# Nanobody substitutions at a helix and strand of a WbuC cupin

A tryptophan on a helix, beside an accessible β-strand, marks this site on the WbuC family cupin fold metalloprotein from Oligoflexus. All structures and binding effects described here are computed, with none measured experimentally.

Target: MTEHNEDSSLAGRRVQTVDQTLLNQVSSQAQSSPRKRMNHNLHQLEDRVQRMLNALEPATYVRPHRHLDPPKFETFVILRGKTAVLIFSDEGRIENCIILSPNQTCIVDIPPGTWHSLVALEPGTVLIEAKDGPYIASTDKDFAAWAPRENSRDAAVWLEEVTHWILRHLSSQQGLPDENISARFHF

Starting nanobody: EVQLQASGGGLVQAGGSLRLSCAASGSSFSLDFMAWYRQSPGKERELVAKSFLGRTKYADSVKGRFTISNDAAKNTVDLQMNSLKPEDTAVYYCNADPFSRDGSTIRASEVWGQGTQVTVSS

Predicted complex (target, then binder):
């Protein structure tokens, strides 16, 4: 019953595990890379659900983007470290900043068409991402026109300023007495 | 609750200058995101200048004449308007997105100040 008629696409599939060794390897690769970012795919590109590890570093610029055409749901689960998930208006204003850490808010689920980015707040940050598939490079992401291009001076300065802004909000013992105060921005 | 108060408007001759000030009141807060808009009679409200963490952007019609600046000590955002023209006549509004923290989420709210009239005579 077990020997003669395996579907080759299914027969090549095994139960996969993610352990601390793999997390350390992906983080080390991210830390060594020019982009300060590394993915590790658990999926094959043709799969109907993409599943991948994302290792991010504080210097990682994730260009604000959305998944609309085709529409894709996207779930992030933080495995270690700390990251901010930024949600933007169509004009590039921050609407929400959601702090993920393993022992607090640890999951964010992002519907199609939502402009978002991630900012790692600790070295060695790793998330697992699940997203509708299959992977098609030309349509995987819709980058925001108002967002700085990767590797630009504007991107580096934006990342530094936003990170400082996030950290200031996190370090406040009281926060603001009635409300936190800040403003919207555009790139 | 955050409230914004715009001031510094008035009547000025063409070529003159005015300085508008937007004071935020309430509890201690950050003015990281501020903007000035204006509205002339019969027209839509338009962006004049905005600031985010020291980065500024201006409408083309005011570039080189207007300067937005922050004064963290006074908790104000100012708009210096030089070389004023009659077409700068409008009600000027300041706008901010104060942020509040609820657990792990930092959320924006939109706040508008009352307008201040600027009238530039020829």
């Amino acid at each position: 019953m077990t020997e003669h008629n395996e579907d080759s696409s299914l027969a090549g599939r095994r139960v996969q595990t993610v352990d601390q060794t793999l997390l350390n390897q992906v983080s080390s690769q991210a830390q060594s890379s020019p982009r300060k970012r590394m993915n590790h795919n658990l999926h094959q590109l043709e799969d109907r659900v993409q599943r991948m590890l994302n290792a991010l570093e504080p210097a990682t610029y994730v260009r604000p983007h959305r998944h609309l055409d085709p529409p894709k749901f996207e779930t992030f689960v933080i495995l270690r470290g700390k990251t901010a998930v930024l949600i933007f208006s169509d004009e590039g204003r921050i609407e929400n900043c959601i702090i993920l850490s393993p022992n607090q808010t640890c999951i964010v689920d992002i519907p199609p068409g939502t402009w978002h980015s991630l900012v790692a707040l600790e070295p060695g940050t790793v998330l697992i991402e699940a997203k509708d598939g299959p992977y098609i490079a030309s349509t995987d992401k819709d980058f925001a026109a108002w967002a700085p291009r990767e590797n630009s001076r504007d991107a580096a300065v934006w990342l530094e300023e936003v990170t400082h802004w996030i950290l200031r909000h996190l370090s406040s013992q009281q926060g603001l007495p009635d409300e936190n105060i800040s403003a919207r921005f555009h790139f | 609750e955050v409230q914004l108060q715009a001031s510094g408007g008035g009547l000025v001759q063409a070529g003159g200058s005015l300085r508008l000030s937007c004071a935020a009141s309430g509890s201690s807060f950050s003015l990281d995101f501020m903007a000035w808009y204006r509205q002339s009679p019969g027209k839509e409200r338009e962006l004049v200048a905005k600031s985010f963490l020291g980065r500024t952007k201006y409408a083309d019609s005011v570039k080189g004449r207007f300067t937005i600046s922050n004064d963290a000590a006074k908790n104000t955002v100012d708009l210096q308007m030089n070389s004023l023209k009659p077409e700068d006549t409008a009600v000027y509004y300041c706008n901010a997105d104060p942020f509040s923290r609820d657990g792990s989420t930092i959320r924006a709210s939109e706040v508008w100040g009352q307008g201040t009239q600027v009238t530039v005579s020829s």

Numbering is sequential along each chain and follows no antibody scheme. The binder's D32, L53, F99 and I106 surround that tryptophan, target W165, while its CDR3 backbone pairs with target E95, C97 and I99. Each variant is built on and compared with the reference, the best design so far.

## F52P/F99G

Binder F52 in CDR2 has no consistent target contact, while F99 in CDR3 rests against target I94 and W165. Computed binding goes down sharply, and no reliable pose emerges. Glycine removes an aromatic contact and proline restricts the backbone, so either could be responsible.

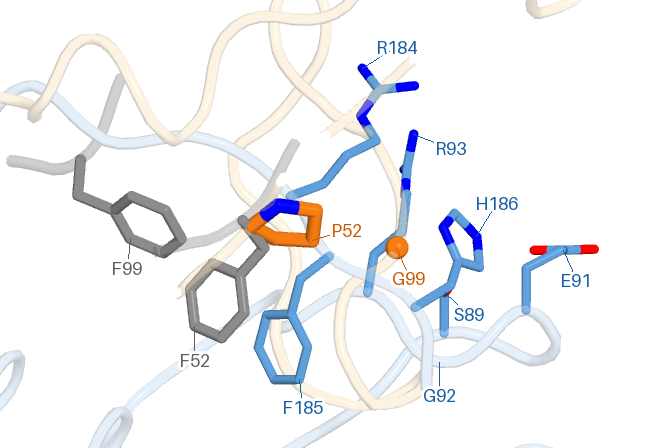
F52P/F99G overlaid on the reference pose, with old side chains gray, new ones orange and target residues, including E91 and R93, blue. In every panel, a dashed line is a polar contact in that particular model; the discussion ignores those that don't recur across predictions.

## S30T/F33Y/S104L/E110D

CDR1 residues S30 and F33 lack steady partners. In CDR3, S104 hydrogen-bonds to target I99 and T105, and E110 forms a salt bridge with target R93. This variant is expected to be a much weaker binder, and its placement is uncertain. Leucine lacks serine's hydroxyl, and the shorter aspartate may not reach the arginine.

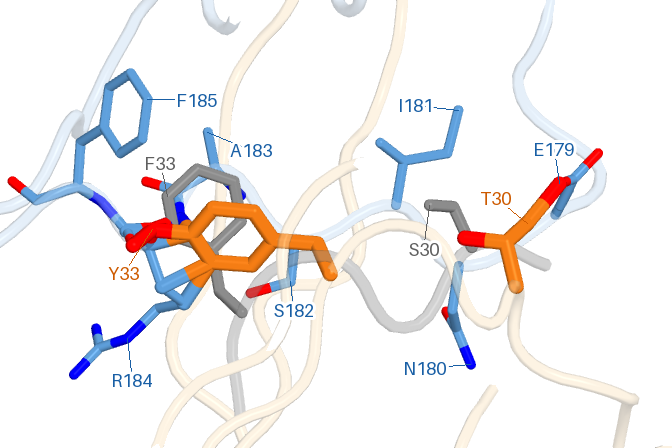
S30T/F33Y with target residues E179 through F185.

## F33Y/L53K/N95P/I106T

Binder L53 lies against target E161 and W165, and binder I106 sits among target C97, W165 and H169; F33 and N95 have no regular contacts. The substitutions are predicted to impair binding severely, leaving no dependable complex. Making two hydrophobic contacts more polar may be costly, as may proline at the base of CDR3.

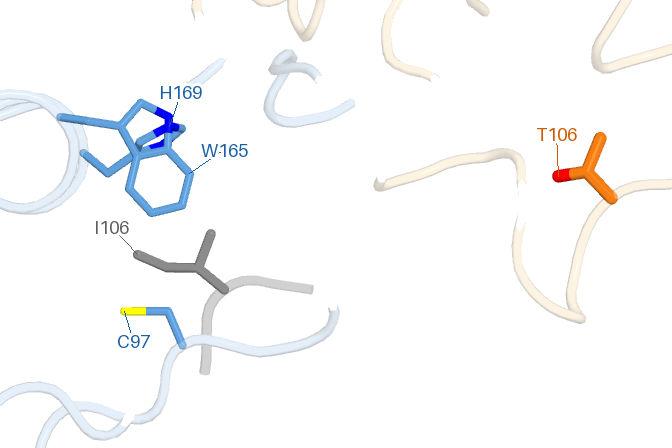
I106T on the reference pose, with target C97, W165 and H169.

## S30T/F33Y

Neither original CDR1 residue engages the target consistently. The pair is predicted to improve binding and becomes the reference.

In a shifted pose, T30 meets target H169 and Y33 lies against target R93, plausibly adding packing on both sides of the site. Their separate contributions are unknown, but the result implicates S104L, E110D or both in the earlier loss.

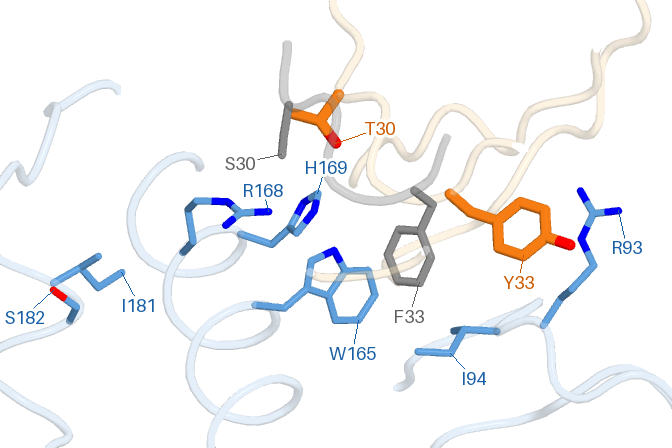
S30T/F33Y with target residues including R93, W165 and H169.

## P98A/F99Y

In CDR3, P98 has no stable contact and F99 touches target I94 and W165. The change is predicted to be harmless but brings no gain, so the reference stays.

Y99 keeps that packing, reaches target H169 and hydrogen-bonds to the target I94 backbone. The pose moves, however, and binder N95 and R107 lose their bonds to target R93 and N96, which may cancel the benefit.

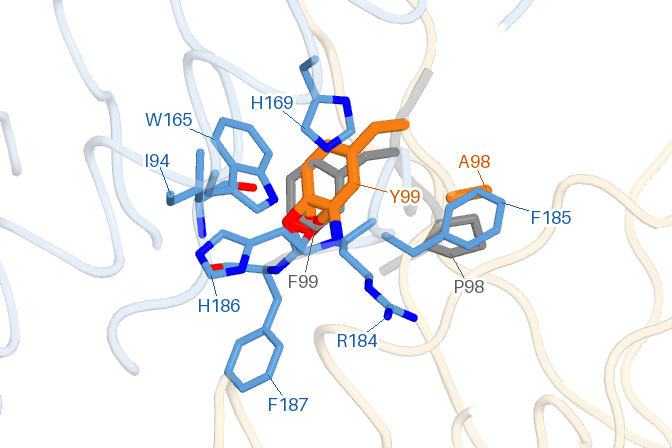
P98A/F99Y with target residues including I94, W165 and H169.

## F99Y/R101L

Binder F99 covers target I94 and W165, while R101 leans on target L170 and bonds to its backbone. Computed binding falls steeply, with no convincing pose. Leucine cannot make that side-chain hydrogen bond, but the contacts do not establish why this combination suffers.

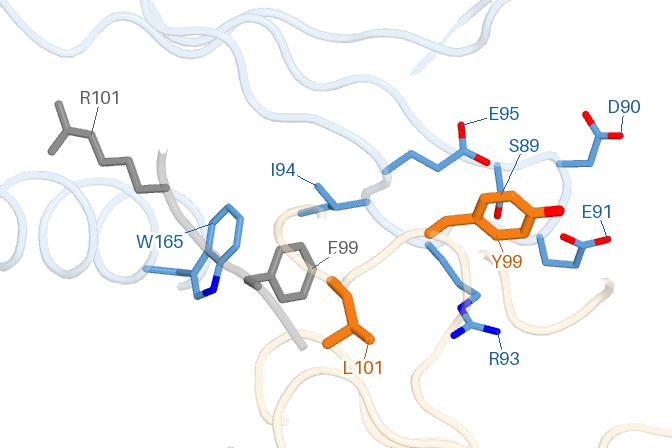
F99Y/R101L on the reference pose, with target residues including R93, I94 and W165.

## N95S/D97Y/R101G/S104N

Binder N95 and D97 hold target R93 through a hydrogen bond and a salt bridge. Further along CDR3, R101 contacts target L170, and S104 bonds to target I99 and T105. The set is predicted to be very harmful, and the complex is poorly defined. Disrupting the polar contacts around target R93 is a plausible cause, though it is not isolated.

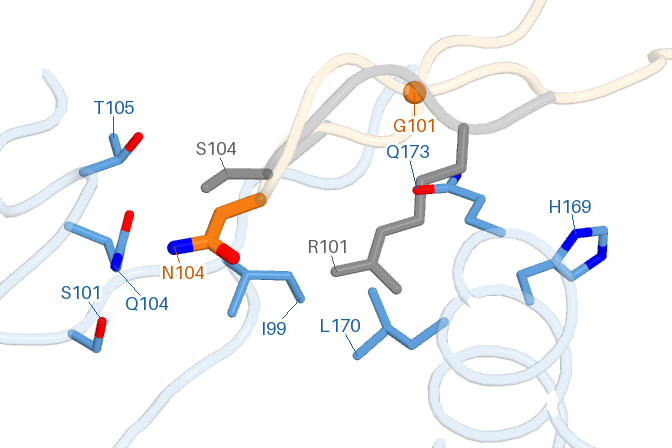
R101G/S104N with target residues including I99, T105 and L170.

## N95Y/T105L/R107H/A108Y

Binder N95 bonds to target R93. Along the paired CDR3 strand, T105 grazes target N96 through I98, R107 bonds to target N96, and A108 pairs with target E95. A far weaker binder is expected, with no trustworthy placement. Bulkier side chains may crowd the strand pairing while polar contacts are lost.

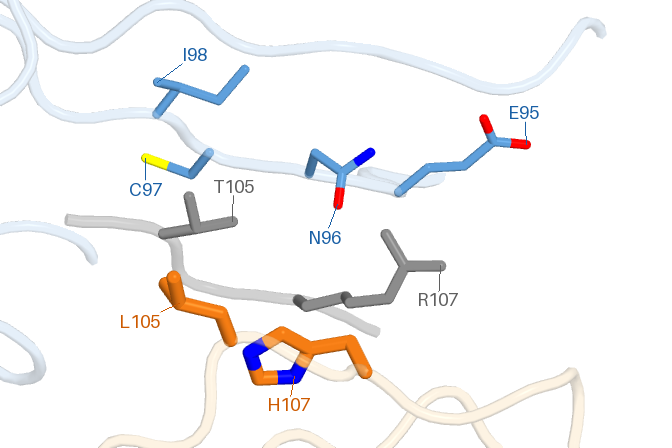
T105L/R107H on the reference pose, with target E95 through I98.

## S28G/S104N

S28 in CDR1 has no lasting contact; S104 in CDR3 pairs with the target I99 backbone and bonds to target T105. Computed binding goes up, and both substitutions carry forward.

N104 keeps those bonds, adds one to target Q104 and rests on target T105. G28 still has no partner, and binder K50 loses a bond to the target E91 backbone. The longer reach of the amide may explain the gain, although glycine could contribute.

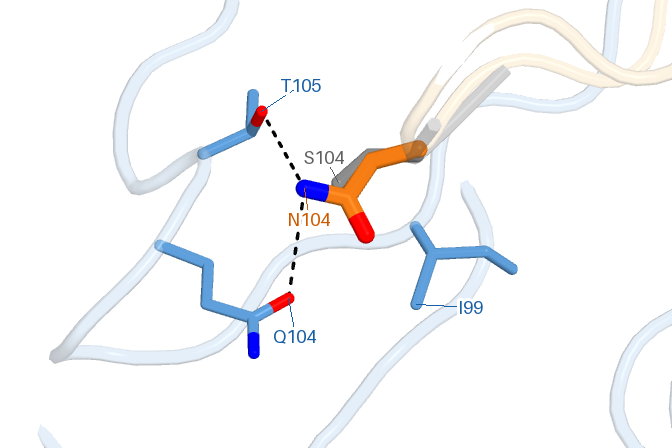
S104N with target I99, Q104 and T105.

## N104D/R107L

Binder N104 bonds to target I99, Q104 and T105, and binder R107 to target N96. These substitutions are predicted to impair binding greatly, and no clear pose remains. Both remove side-chain hydrogen-bond donors, which this polar stretch of the target may need.

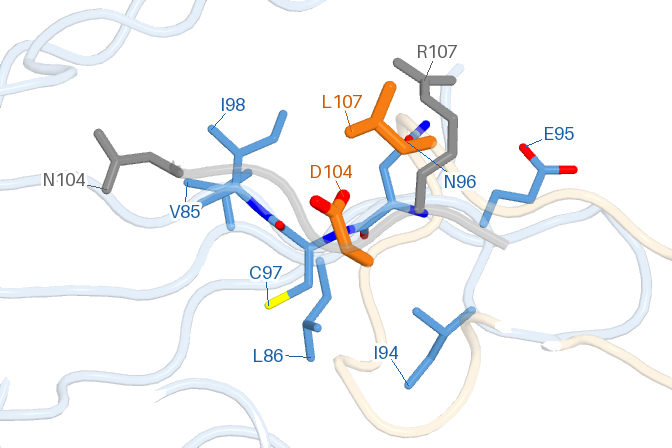
N104D/R107L on the reference pose, with target residues including I94 through I98.

## T30S/Y33L/R55F/I106T

Binder T30 and Y33 touch target H169 and R93, respectively. R55 in CDR2 forms a salt bridge with target E161, and I106 in CDR3 contacts target C97, W165 and H169. Computed binding drops heavily, without a credible pose. All three loops change at contact positions, so several losses may add together.

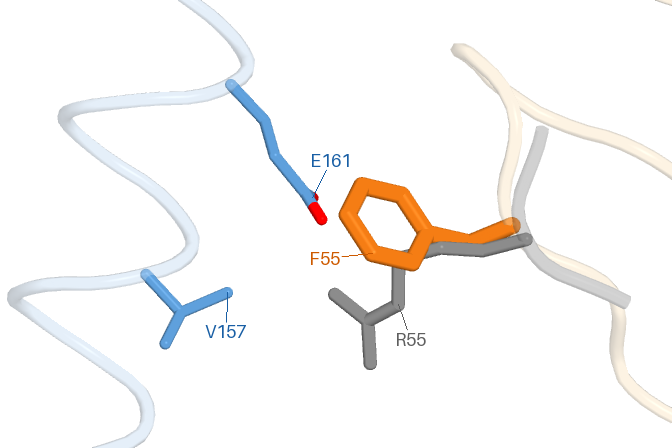
R55F on the reference pose, with target V157 and E161.

## R55E/I106L

Binder R55 pairs with target E161, while I106 fits between target C97, W165 and H169. The variant is expected to be a much weaker binder and cannot be placed reliably. Glutamate probably repels the acidic helix surface, and leucine's different branching may fit less well.

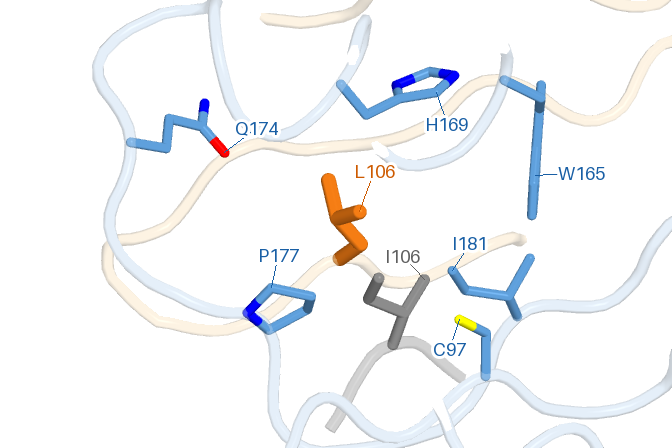
I106L with target residues including C97, W165 and H169.

## T30S/F52I

Binder T30 rests on target H169, and F52 only brushes target I94. The pair is predicted to be very harmful, with the binding geometry left uncertain. Such modest contacts hardly explain the size of the loss; F52 may also support the binder's own loops.

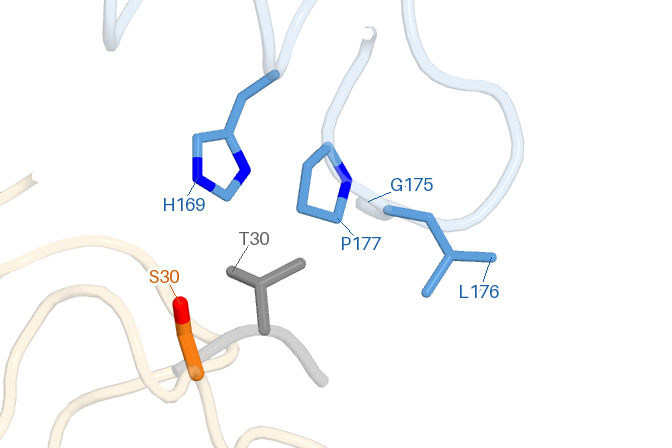
T30S on the reference pose, with target H169 and G175 through P177.

## F29L/L53W

F29 in CDR1 has no steady partner, and L53 in CDR2 contacts target E161 and W165. Computed binding goes down by a wide margin.

The pose shifts, with W53 keeping both contacts and adding target H164, while L29 skims target S182. Binder R55 stops packing against target E161. The large indole may displace its neighbors despite touching more of the helix, though F29L could also be at fault.

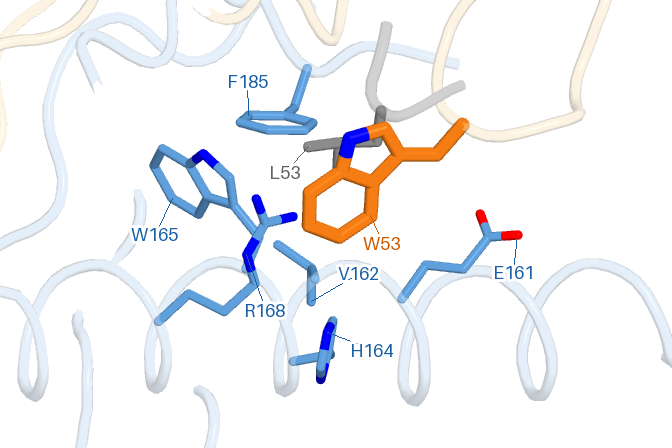
L53W with target residues including E161, H164 and W165.

## F99G/I106L

Both CDR3 residues press on target W165, with F99 also touching target I94, and I106 target C97 and H169. The change is predicted to impair binding severely and yields no settled pose. Removing one ring and reshaping its neighbor probably disrupts the hydrophobic center.

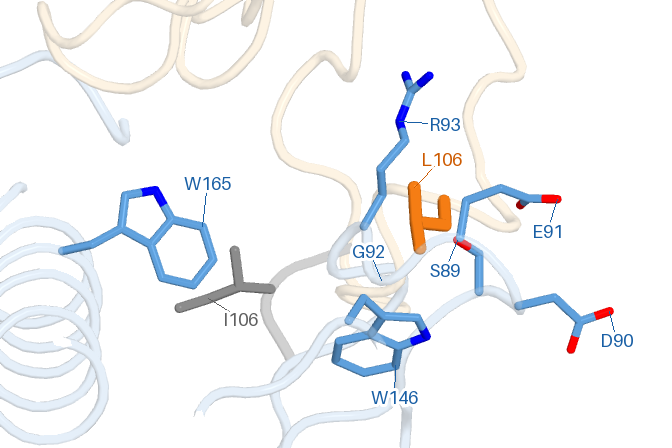
I106L on the reference pose, with target residues including R93 and W165.

## F29Y/P98A/F99Y/R101L

Binder F29 and P98 lack consistent contacts. F99 lies on target I94 and W165, while R101 touches target L170 and bonds to the target backbone at H169 and L170. This variant is expected to be a stronger binder and becomes the reference.

Y99 adds a bond to the target I94 backbone, L101 stays against target L170, and Y29 pairs backbones with target R184. As the pose shifts, binder V2 and G26 engage target A183, and binder A24 meets target F185. This hold on the target's C-terminal tail may explain the gain. Context evidently matters, since P98A/F99Y is predicted to be neutral and F99Y/R101L very harmful on an earlier reference.

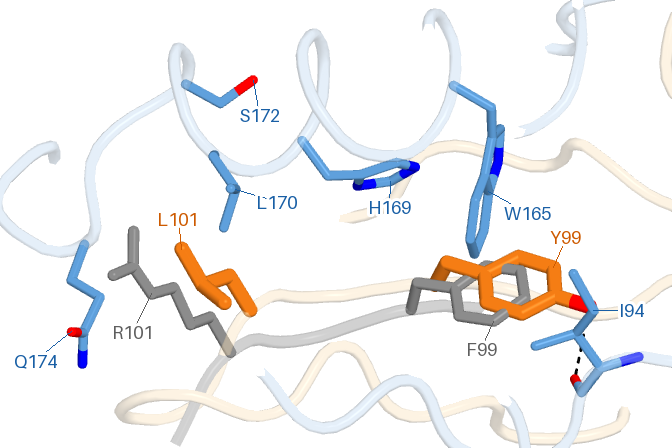
F99Y/R101L with target residues including I94, W165 and L170.

## G28S/T30S/L101R/N104S

These substitutions restore starting residues. In the reference, binder G28 pairs with the backbones of target D178 and I181, T30 touches target H169 and H186, L101 meets target L170, and N104 engages target I99, Q104 and T105. Computed binding goes down, so the reference stands.

R101 regains a bond to target L170 and binder Y99 reaches target H169, but S30 barely reaches that histidine and S104 loses target Q104. In the altered pose, binder S28, V2, A24 and G26 lack the reference's tail contacts, which probably outweighs the gains.

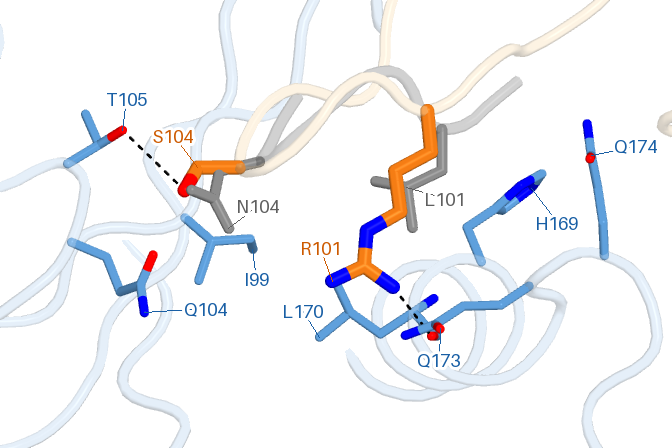
L101R/N104S with target residues including I99, Q104, T105 and L170.

## S28G/F29Y/T30 and the accumulated substitutions

The best design carries S28G/F29Y/S30T/F33Y/P98A/F99Y/R101L/S104N. It is expected to be a much stronger binder than the starting nanobody, and its interface is modelled with confidence.

Final nanobody: EVQLQASGGGLVQAGGSLRLSCAASGSGYTLDYMAWYRQSPGKERELVAKSFLGRTKYADSVKGRFTISNDAAKNTVDLQMNSLKPEDTAVYYCNADAYSLDGNTIRASEVWGQGTQVTVSS

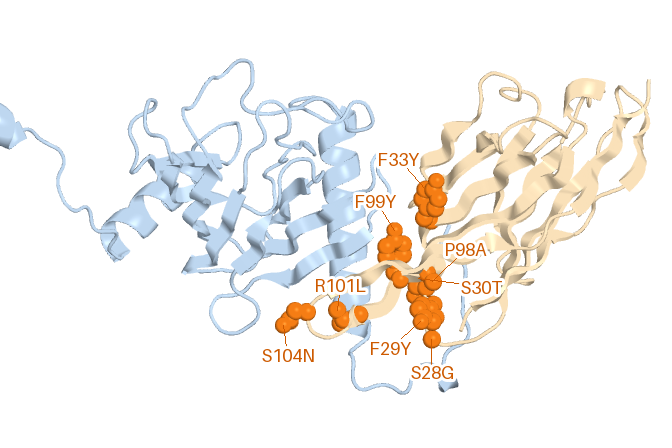
The final complex, with the target pale blue, the binder pale orange and side chains that differ from the start as orange spheres.

The predictions favor a hydrophobic center around target W165, with leucine at binder position 53, an aromatic ring at 99 and isoleucine at 106. Binder positions 104, 106 and 108 pair with the target strand, supported by hydrogen-bond donors at N104 and R107. Complementary charges line the rim: binder D97 and E110 face target R93, binder D32 faces target R168, and binder R55 faces target D154 and E161.

They also favor binder T30 and Y33 flanking the center, and a CDR1 containing G28 and Y29 whose backbone pairs with the target's tail. Target F185 and F187 then settle against binder residues including A24, M34, I68 and V77.

Combinations that remove the ring at binder position 99, replace I106, enlarge L53, crowd the paired strand or disrupt the salt bridges are disfavored. Every variant changes several residues, so these preferences for individual positions remain inferences.